# Fitting a helical minibinder to a bacterial copper-binding protein

The site on this copper-binding protein from an Acidobacteriota bacterium posed a mixed chemical problem. Methionines, prolines and aromatic rings lay among glutamates on its strands and loops, so a binder had to cover greasy surface without stranding charges away from water. Every change in binding described here, like every structure, was a computational prediction rather than an observation.

Target sequence: MGPPGYPPPVMNQPYPATGIVVLINRQEGWIEINHDEIKGLMPAMQMEFWVKDKALLDNAKAGDRVDFTIIETPKGEYLTELRRATSNSPSP

Starting binder, 63 residues: SREARIVREYQERLNAFLEAVGRPRVELRTPEEALAAMWRVAGEEASKEGFHLVFAFRRALRA

Each trial made substitutions in the parent, the best binder so far, and these were carried forward only if predicted binding improved.

## Trial 1

Together, p.Arg23Lys, p.Leu35Ile, p.Glu44Leu and p.Phe55Leu were predicted to impair binding severely. No reliable complex emerged. Only Phe55, on binder helix 3, had made substantial contact, against target Met42, Met47 and Glu77. Leucine may have covered that patch less well, although its effect was not isolated.

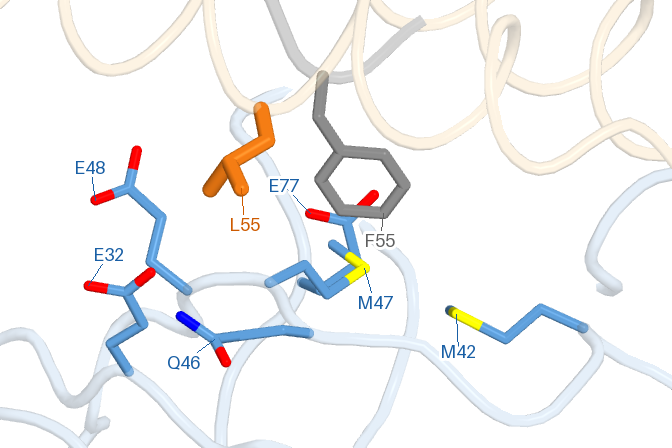
Binder p.Phe55Leu, with the old side chain gray and the new one orange, near target Met42, Met47 and Glu77 in blue. Here and below, any dashes link polar atoms that lie close in one sampled model; a bond that most other predictions lack is treated as absent in the text.

## Trial 2

Combining p.Gln11Asn, p.Leu35Ala, p.Phe51Trp and p.His52Glu gave a far poorer predicted binder, with no dependable placement. Binder Phe51 had nestled among target Tyr6, Met42, Pro43 and Met45, and His52 against target Met45 and Met47. A larger ring and a carboxylate plausibly suited this nonpolar patch badly.

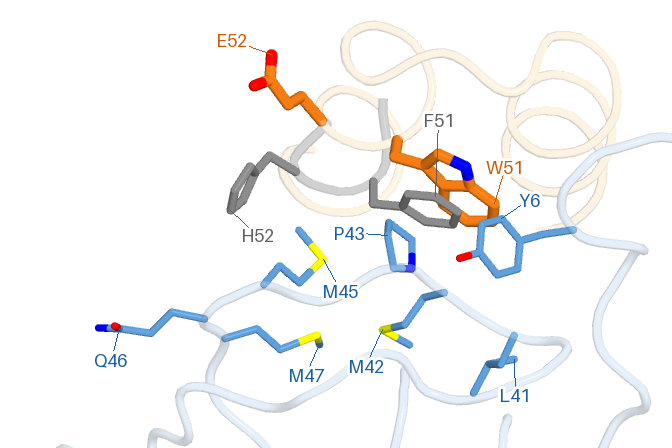
Binder p.Phe51Trp and p.His52Glu beside target Tyr6, Met42, Met45 and Met47.

## Trial 3

The pair p.Phe51His and p.Phe55Tyr was predicted to diminish binding sharply. The complex became uncertain. Both helix 3 positions stayed aromatic, but their new polar groups may have been costly to bury against the target's methionines.

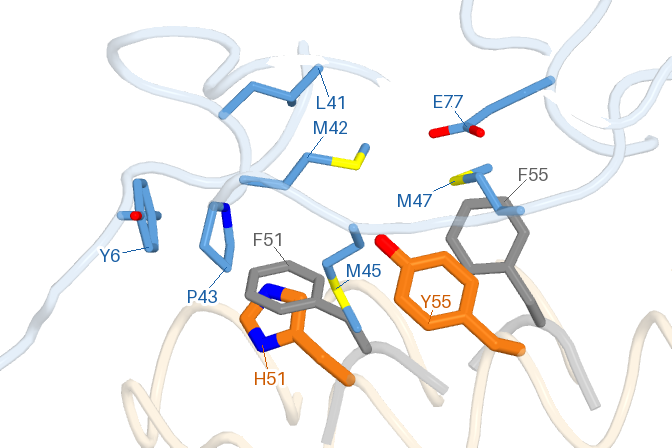
Binder p.Phe51His and p.Phe55Tyr near target Met42, Met45 and Met47.

## Trial 4

With p.Arg23His and p.Trp39Leu, the design was a much poorer predicted binder and could not be placed reliably. Binder loop residue Arg23 had lacked a steady contact, whereas Trp39 on helix 2 had lain against target Pro9, Leu41 and Glu72. Losing the broad indole was the likelier cause.

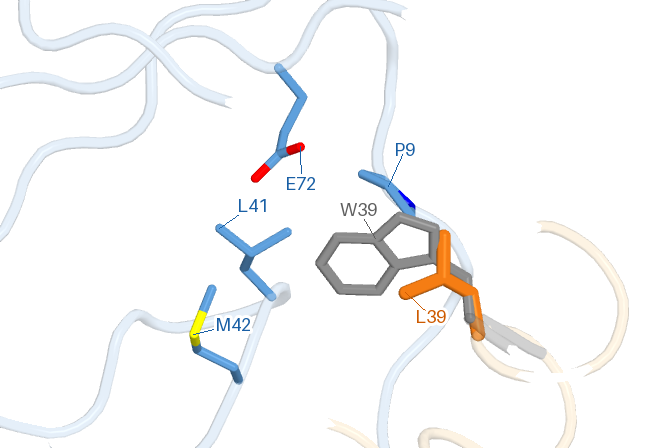
Binder p.Trp39Leu, overlaid on the parent's pose, near target Pro9, Leu41 and Glu72.

## Trial 5

The substitutions p.Lys48Pro and p.Arg58Gln were predicted to improve binding, and both entered the parent. Early in binder helix 3, where proline is generally tolerated, Pro48 settled against target Met45, which lysine had only grazed. Binder Gln58 traded arginine's salt bridges to target Glu72 and Glu77, and its bond to the Thr73 backbone, for a hydrogen bond to Glu72.

Binder His52 also gained a hydrogen bond to the target's Gln46 backbone, and Arg59 reached target Trp50. Better seating of the helix may have outweighed the lost charge pairs, but neither substitution was tested alone.

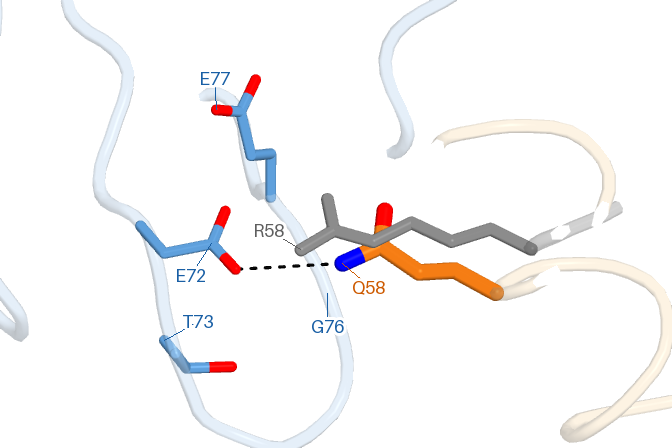
Binder p.Arg58Gln beside target Glu72, Thr73, Gly76 and Glu77.

## Trial 6

Introducing p.Leu35Val, p.Gly43Val, p.Glu44Phe and p.Arg62Thr was predicted to impair binding greatly, leaving no trustworthy pose. Binder Gly43 had hydrogen-bonded to target Tyr6, backbone to backbone, an approach that valine could obstruct. Threonine probably also lacked the reach of binder Arg62 toward target Trp50 and Lys75.

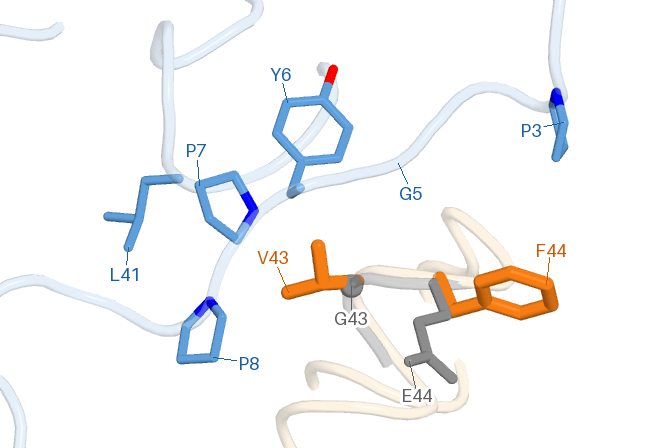
Binder p.Gly43Val and p.Glu44Phe, overlaid on the parent's pose, near target Gly5 and Tyr6.

## Trial 7

The variant with p.Glu44Thr, p.Phe51His, p.His52Phe and p.Gln58Met was a far poorer predicted binder. Its orientation was unresolved. The substitutions at binder positions 52 and 58 removed side chains that had hydrogen-bonded to target Gln46 and Glu72, perhaps compounding the loss of binder Phe51.

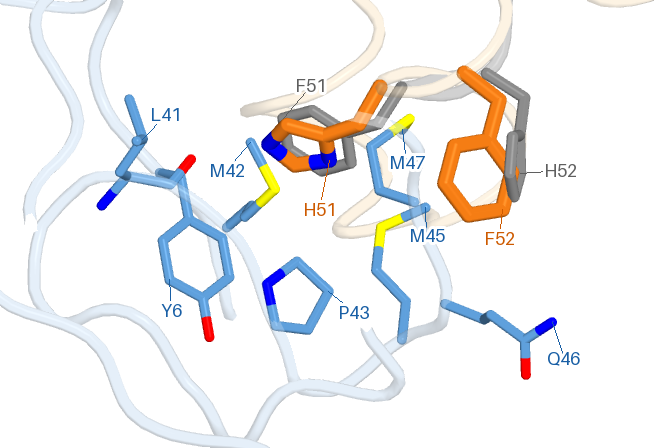
Binder p.Phe51His and p.His52Phe, overlaid on the parent's pose, near target Met45, Gln46 and Met47.

## Trial 8

Jointly, p.Phe51Val, p.Phe55Leu, p.Gln58Met and p.Arg62Glu were predicted to diminish binding steeply. Without a credible complex, the reasons were inferential: two smaller side chains now faced the target's methionines, and binder position 62 brought negative charge toward an already acidic surface.

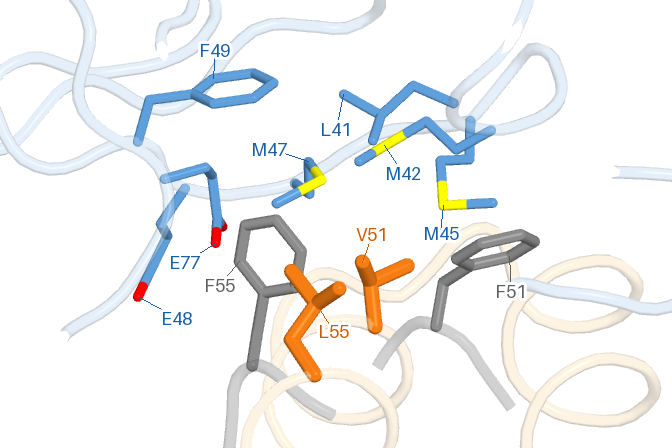
Binder p.Phe55Leu and p.Phe51Val beside target Met42, Met45, Met47 and Phe49.

## Trial 9

Pairing p.Phe55Pro with p.Arg62Tyr produced a much poorer predicted binder that found no convincing position. Binder Phe55 had covered target Met42, Met47, Phe49 and Glu77, while Arg62 had leaned on target Trp50 and bonded to the Lys75 backbone. Either substitution could have been responsible.

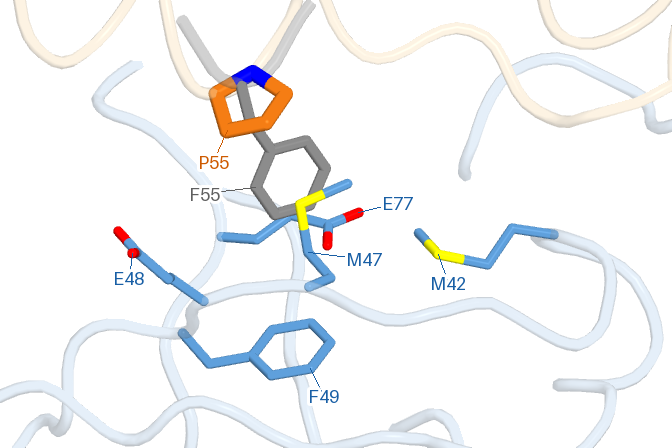
Binder p.Phe55Pro, overlaid on the parent's pose, near target Met42, Met47 and Phe49.

## Trial 10

The set p.Phe51Lys, p.His52Arg, p.Phe55Trp and p.Gln58Arg was predicted to impair binding heavily, and no clear arrangement emerged. Positive charge might seem suited to an acidic target, but binder positions 51 and 52 had faced its methionines, and lysine was probably a poor replacement for the phenyl ring.

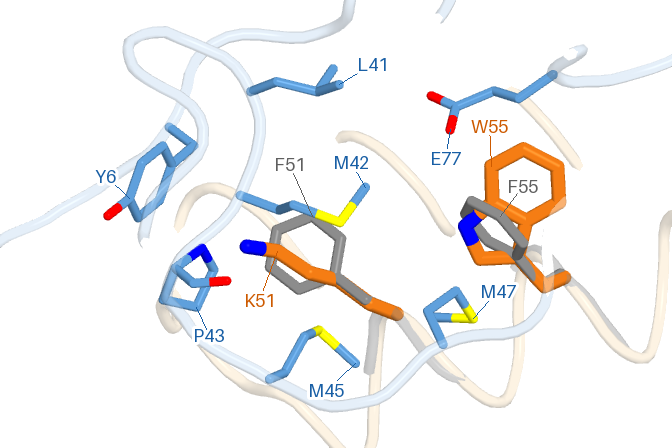
Binder p.Phe55Trp and p.Phe51Lys, overlaid on the parent's pose, near target Met42, Met45 and Met47.

## Trial 11

With p.Ala46Gly, p.Phe55Tyr, p.Arg59Leu and p.Arg62Lys, predicted binding diminished greatly and the pose became unreliable. Leucine could not keep the salt bridge from binder Arg59 to target Glu48, one possible cause alongside the new hydroxyl at binder position 55.

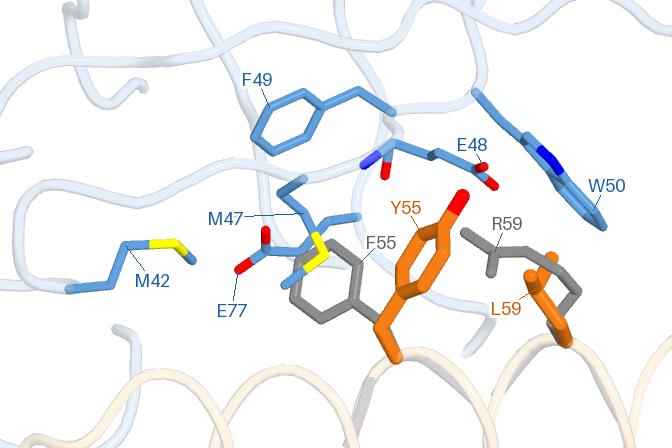
Binder p.Phe55Tyr and p.Arg59Leu, overlaid on the parent's pose, near target Met47, Glu48 and Trp50.

## Trial 12

Making p.Glu44Arg and p.Arg59Tyr yielded a far poorer predicted binder, of uncertain placement. Binder Glu44 had only brushed target Pro4, Gly5 and Tyr6. Suspicion therefore fell on losing binder Arg59, which had both paired with target Glu48 and rested on Trp50.

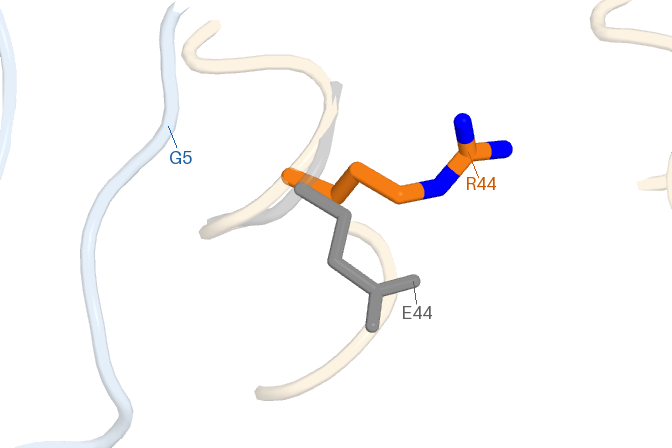
Binder p.Glu44Arg, overlaid on the parent's pose, near target Gly5.

## Trial 13

The combination of p.Phe51Ser and p.Gln58Gly was predicted to impair binding severely. No dependable complex remained. Serine presumably left the target's Met42 and Met45 uncovered, while glycine removed the amide that had bonded to target Glu72 and may have loosened helix 3.

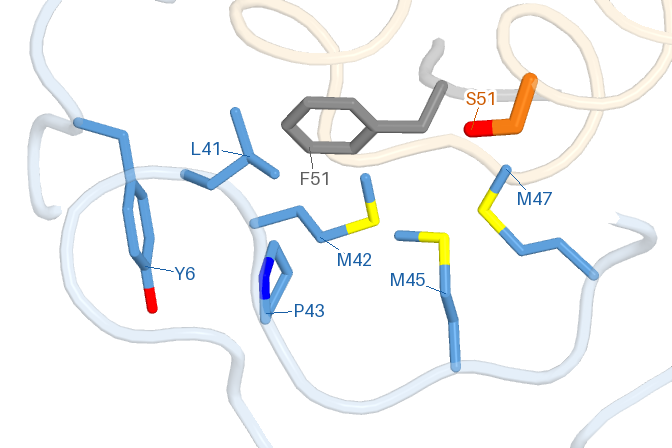
Binder p.Phe51Ser beside target Tyr6, Met42, Pro43 and Met45.

## Trial 14

Together, p.Pro31Val, p.Gly50Ala, p.Phe55Pro and p.Ala60Glu were predicted to boost binding, and all were kept. Binder Pro55 retained contact with target Met47, gave up Met42, Phe49 and Glu77, and gained Glu48, while its backbone accepted a hydrogen bond from target Trp50.

On binder helix 2, Val31 now grazed the target's Pro74 and Lys75, which binder Glu32 and Leu35, respectively, engaged more fully. Binder Gln58 reached target Trp50, and Phe51 left target Tyr6. Binder Ala50 and Glu60 made no steady contact, though alanine may have stabilized the helix. The contrast with trial 9 suggested that proline's value at position 55 depended on the accompanying substitutions.

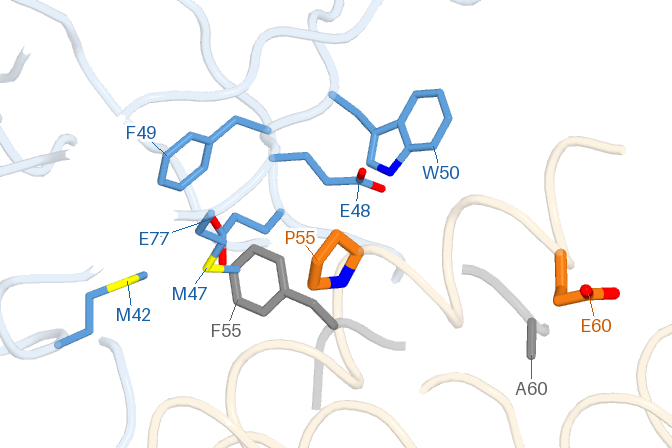
Binder p.Phe55Pro and p.Ala60Glu, shown with target Met47, Glu48 and Trp50.

## Trial 15

Combining p.Ala46Gly, p.His52Tyr, p.Pro55Phe and p.Gln58Arg gave a much poorer predicted binder. Binder Phe55 returned to the target's methionines and Arg58 to its salt bridges, but Tyr52 scarcely reached target Met45. Binder Glu32 and Leu35 lost their packing against target Pro74 and Lys75, and Trp39 its hydrogen bond to target Glu72. Attractive local contacts apparently came at the expense of helix 2.

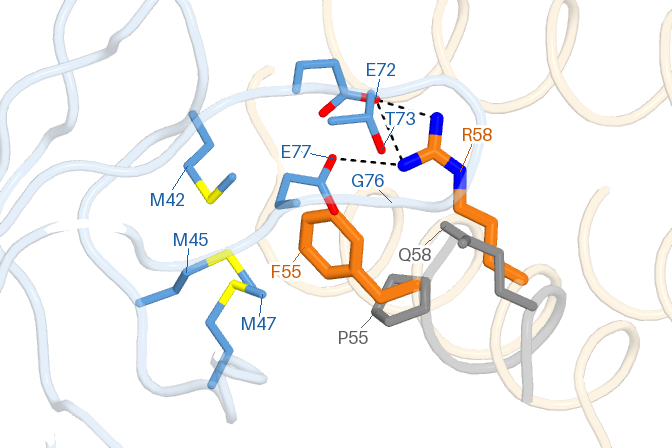
Binder p.Gln58Arg and p.Pro55Phe, with the parent overlaid on the new pose, near target Met47, Glu72 and Glu77.

## Trial 16

The pair p.Ala46Asn and p.Pro55Arg was predicted to diminish binding sharply. Binder Asn46 added a hydrogen bond to the target's Pro4 backbone, and Arg55 a salt bridge to target Glu77. However, position 55 no longer bonded to target Trp50, and the same helix 2 contacts vanished as in trial 15, suggesting a worse overall fit.

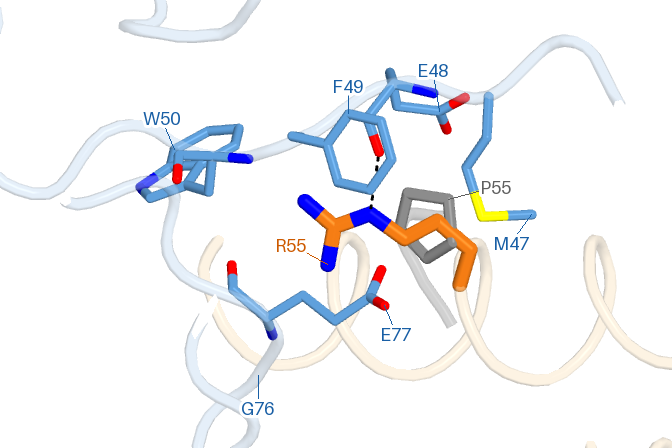
Binder p.Pro55Arg beside target Met47, Trp50 and Glu77.

## Trial 17

Introducing p.Leu35Tyr and p.Trp39Phe was predicted to impair binding greatly, with no reliable pose. Binder Trp39 had spanned target Pro9, Leu41, Met42, Glu72 and Glu77 and hydrogen-bonded to Glu72. Phenylalanine offered less surface and no side-chain donor, although tyrosine might also have crowded target Lys75, where binder Leu35 had rested.

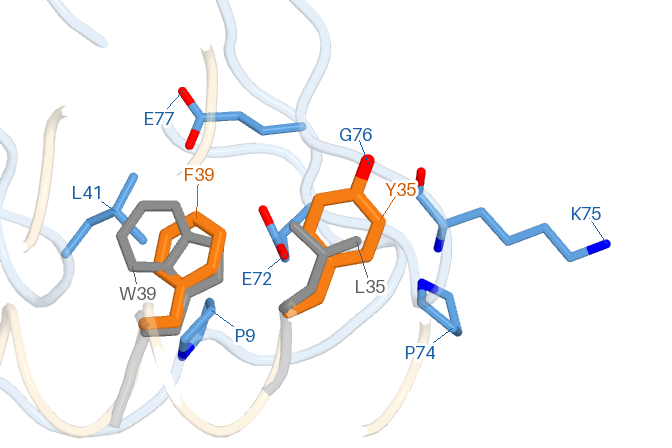
Binder p.Trp39Phe and p.Leu35Tyr, overlaid on the parent's pose, near target Pro9, Leu41, Glu72 and Lys75.

## Trial 18

With p.Ala46Gly and p.His52Lys, the design was a better predicted binder and became the parent. In the binder's loop, Gly46 lost alanine's contact with target Tyr6 and merely skimmed Pro43. Binder Lys52 stayed against target Met45 but gave up Met47 and the bond to the Gln46 backbone. These contacts did not explain the gain.

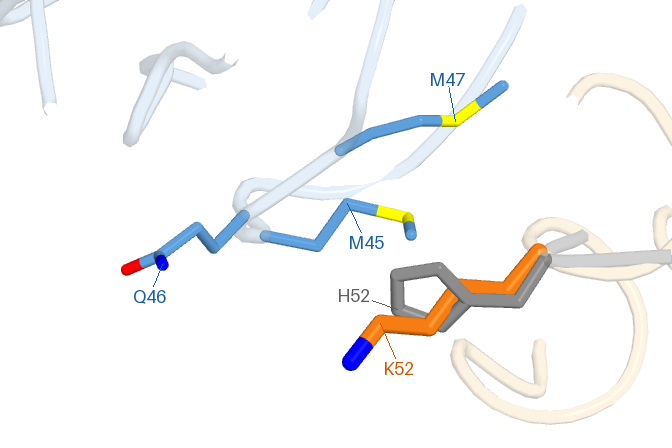
Binder p.His52Lys beside target Met45, Gln46 and Met47.

## Trial 19

The substitutions p.Gln11Glu and p.Arg62Tyr were predicted to diminish binding greatly. Binder position 11, on helix 1, made no steady contact before or after. Binder Tyr62 lay against target Lys75, abandoning arginine's contacts with target Trp50 and the Glu28 backbone. Despite gains elsewhere, binder Glu32 lost its hold on target Pro74 and Lys75, including a salt bridge. With trial 9, this implicated the tyrosine without isolating it.

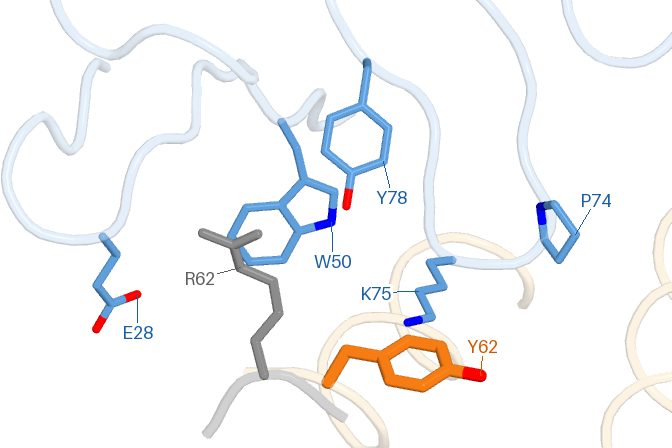
Binder p.Arg62Tyr near target Glu28, Trp50 and Lys75.

## The best design and what the target favored

The best design came from trial 18 and was a far better predicted binder than the start. It carried p.Pro31Val, p.Ala46Gly, p.Lys48Pro, p.Gly50Ala, p.His52Lys, p.Phe55Pro, p.Arg58Gln and p.Ala60Glu.

Final sequence: SREARIVREYQERLNAFLEAVGRPRVELRTVEEALAAMWRVAGEEGSPEAFKLVPAFQRELRA

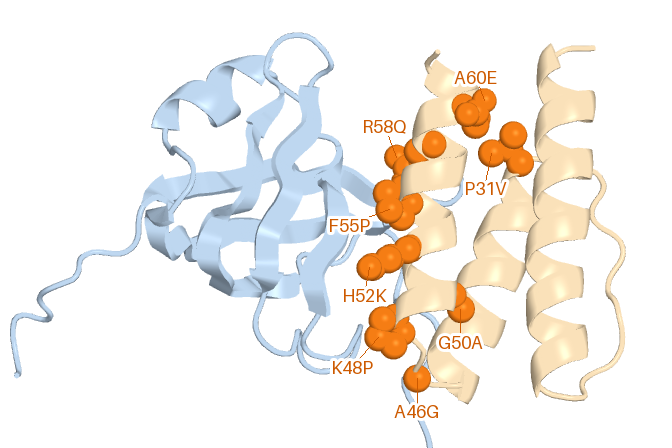
The final complex, with the target pale blue, the binder pale orange and side chains that differ from the start as orange spheres.

The predictions favored two aromatic anchors on the binder: Trp39 against target Pro9, Leu41 and Met42, and Phe51 against target Met42, Pro43 and Met45. Binder Pro48 and Lys52 added cover over target Met45, and tiny Gly43 lay backbone to backbone with target Tyr6.

Around target Trp50, they favored the binder's compact Pro55, neutral Gln58 and long, cationic Arg59 and Arg62. Charges had specific partners: binder Arg59 paired with target Glu28 and Glu48, and binder Glu32 with target Lys75, against which binder Leu35 also rested.

Because substitutions always came in groups, the cautions were inferences. The predictions argued against shrinking binder Trp39, replacing Phe51, adding bulk at Gly43, exchanging Arg59 or Arg62, or gaining salt bridges at positions 55 and 58 at the cost of the contacts along helix 2.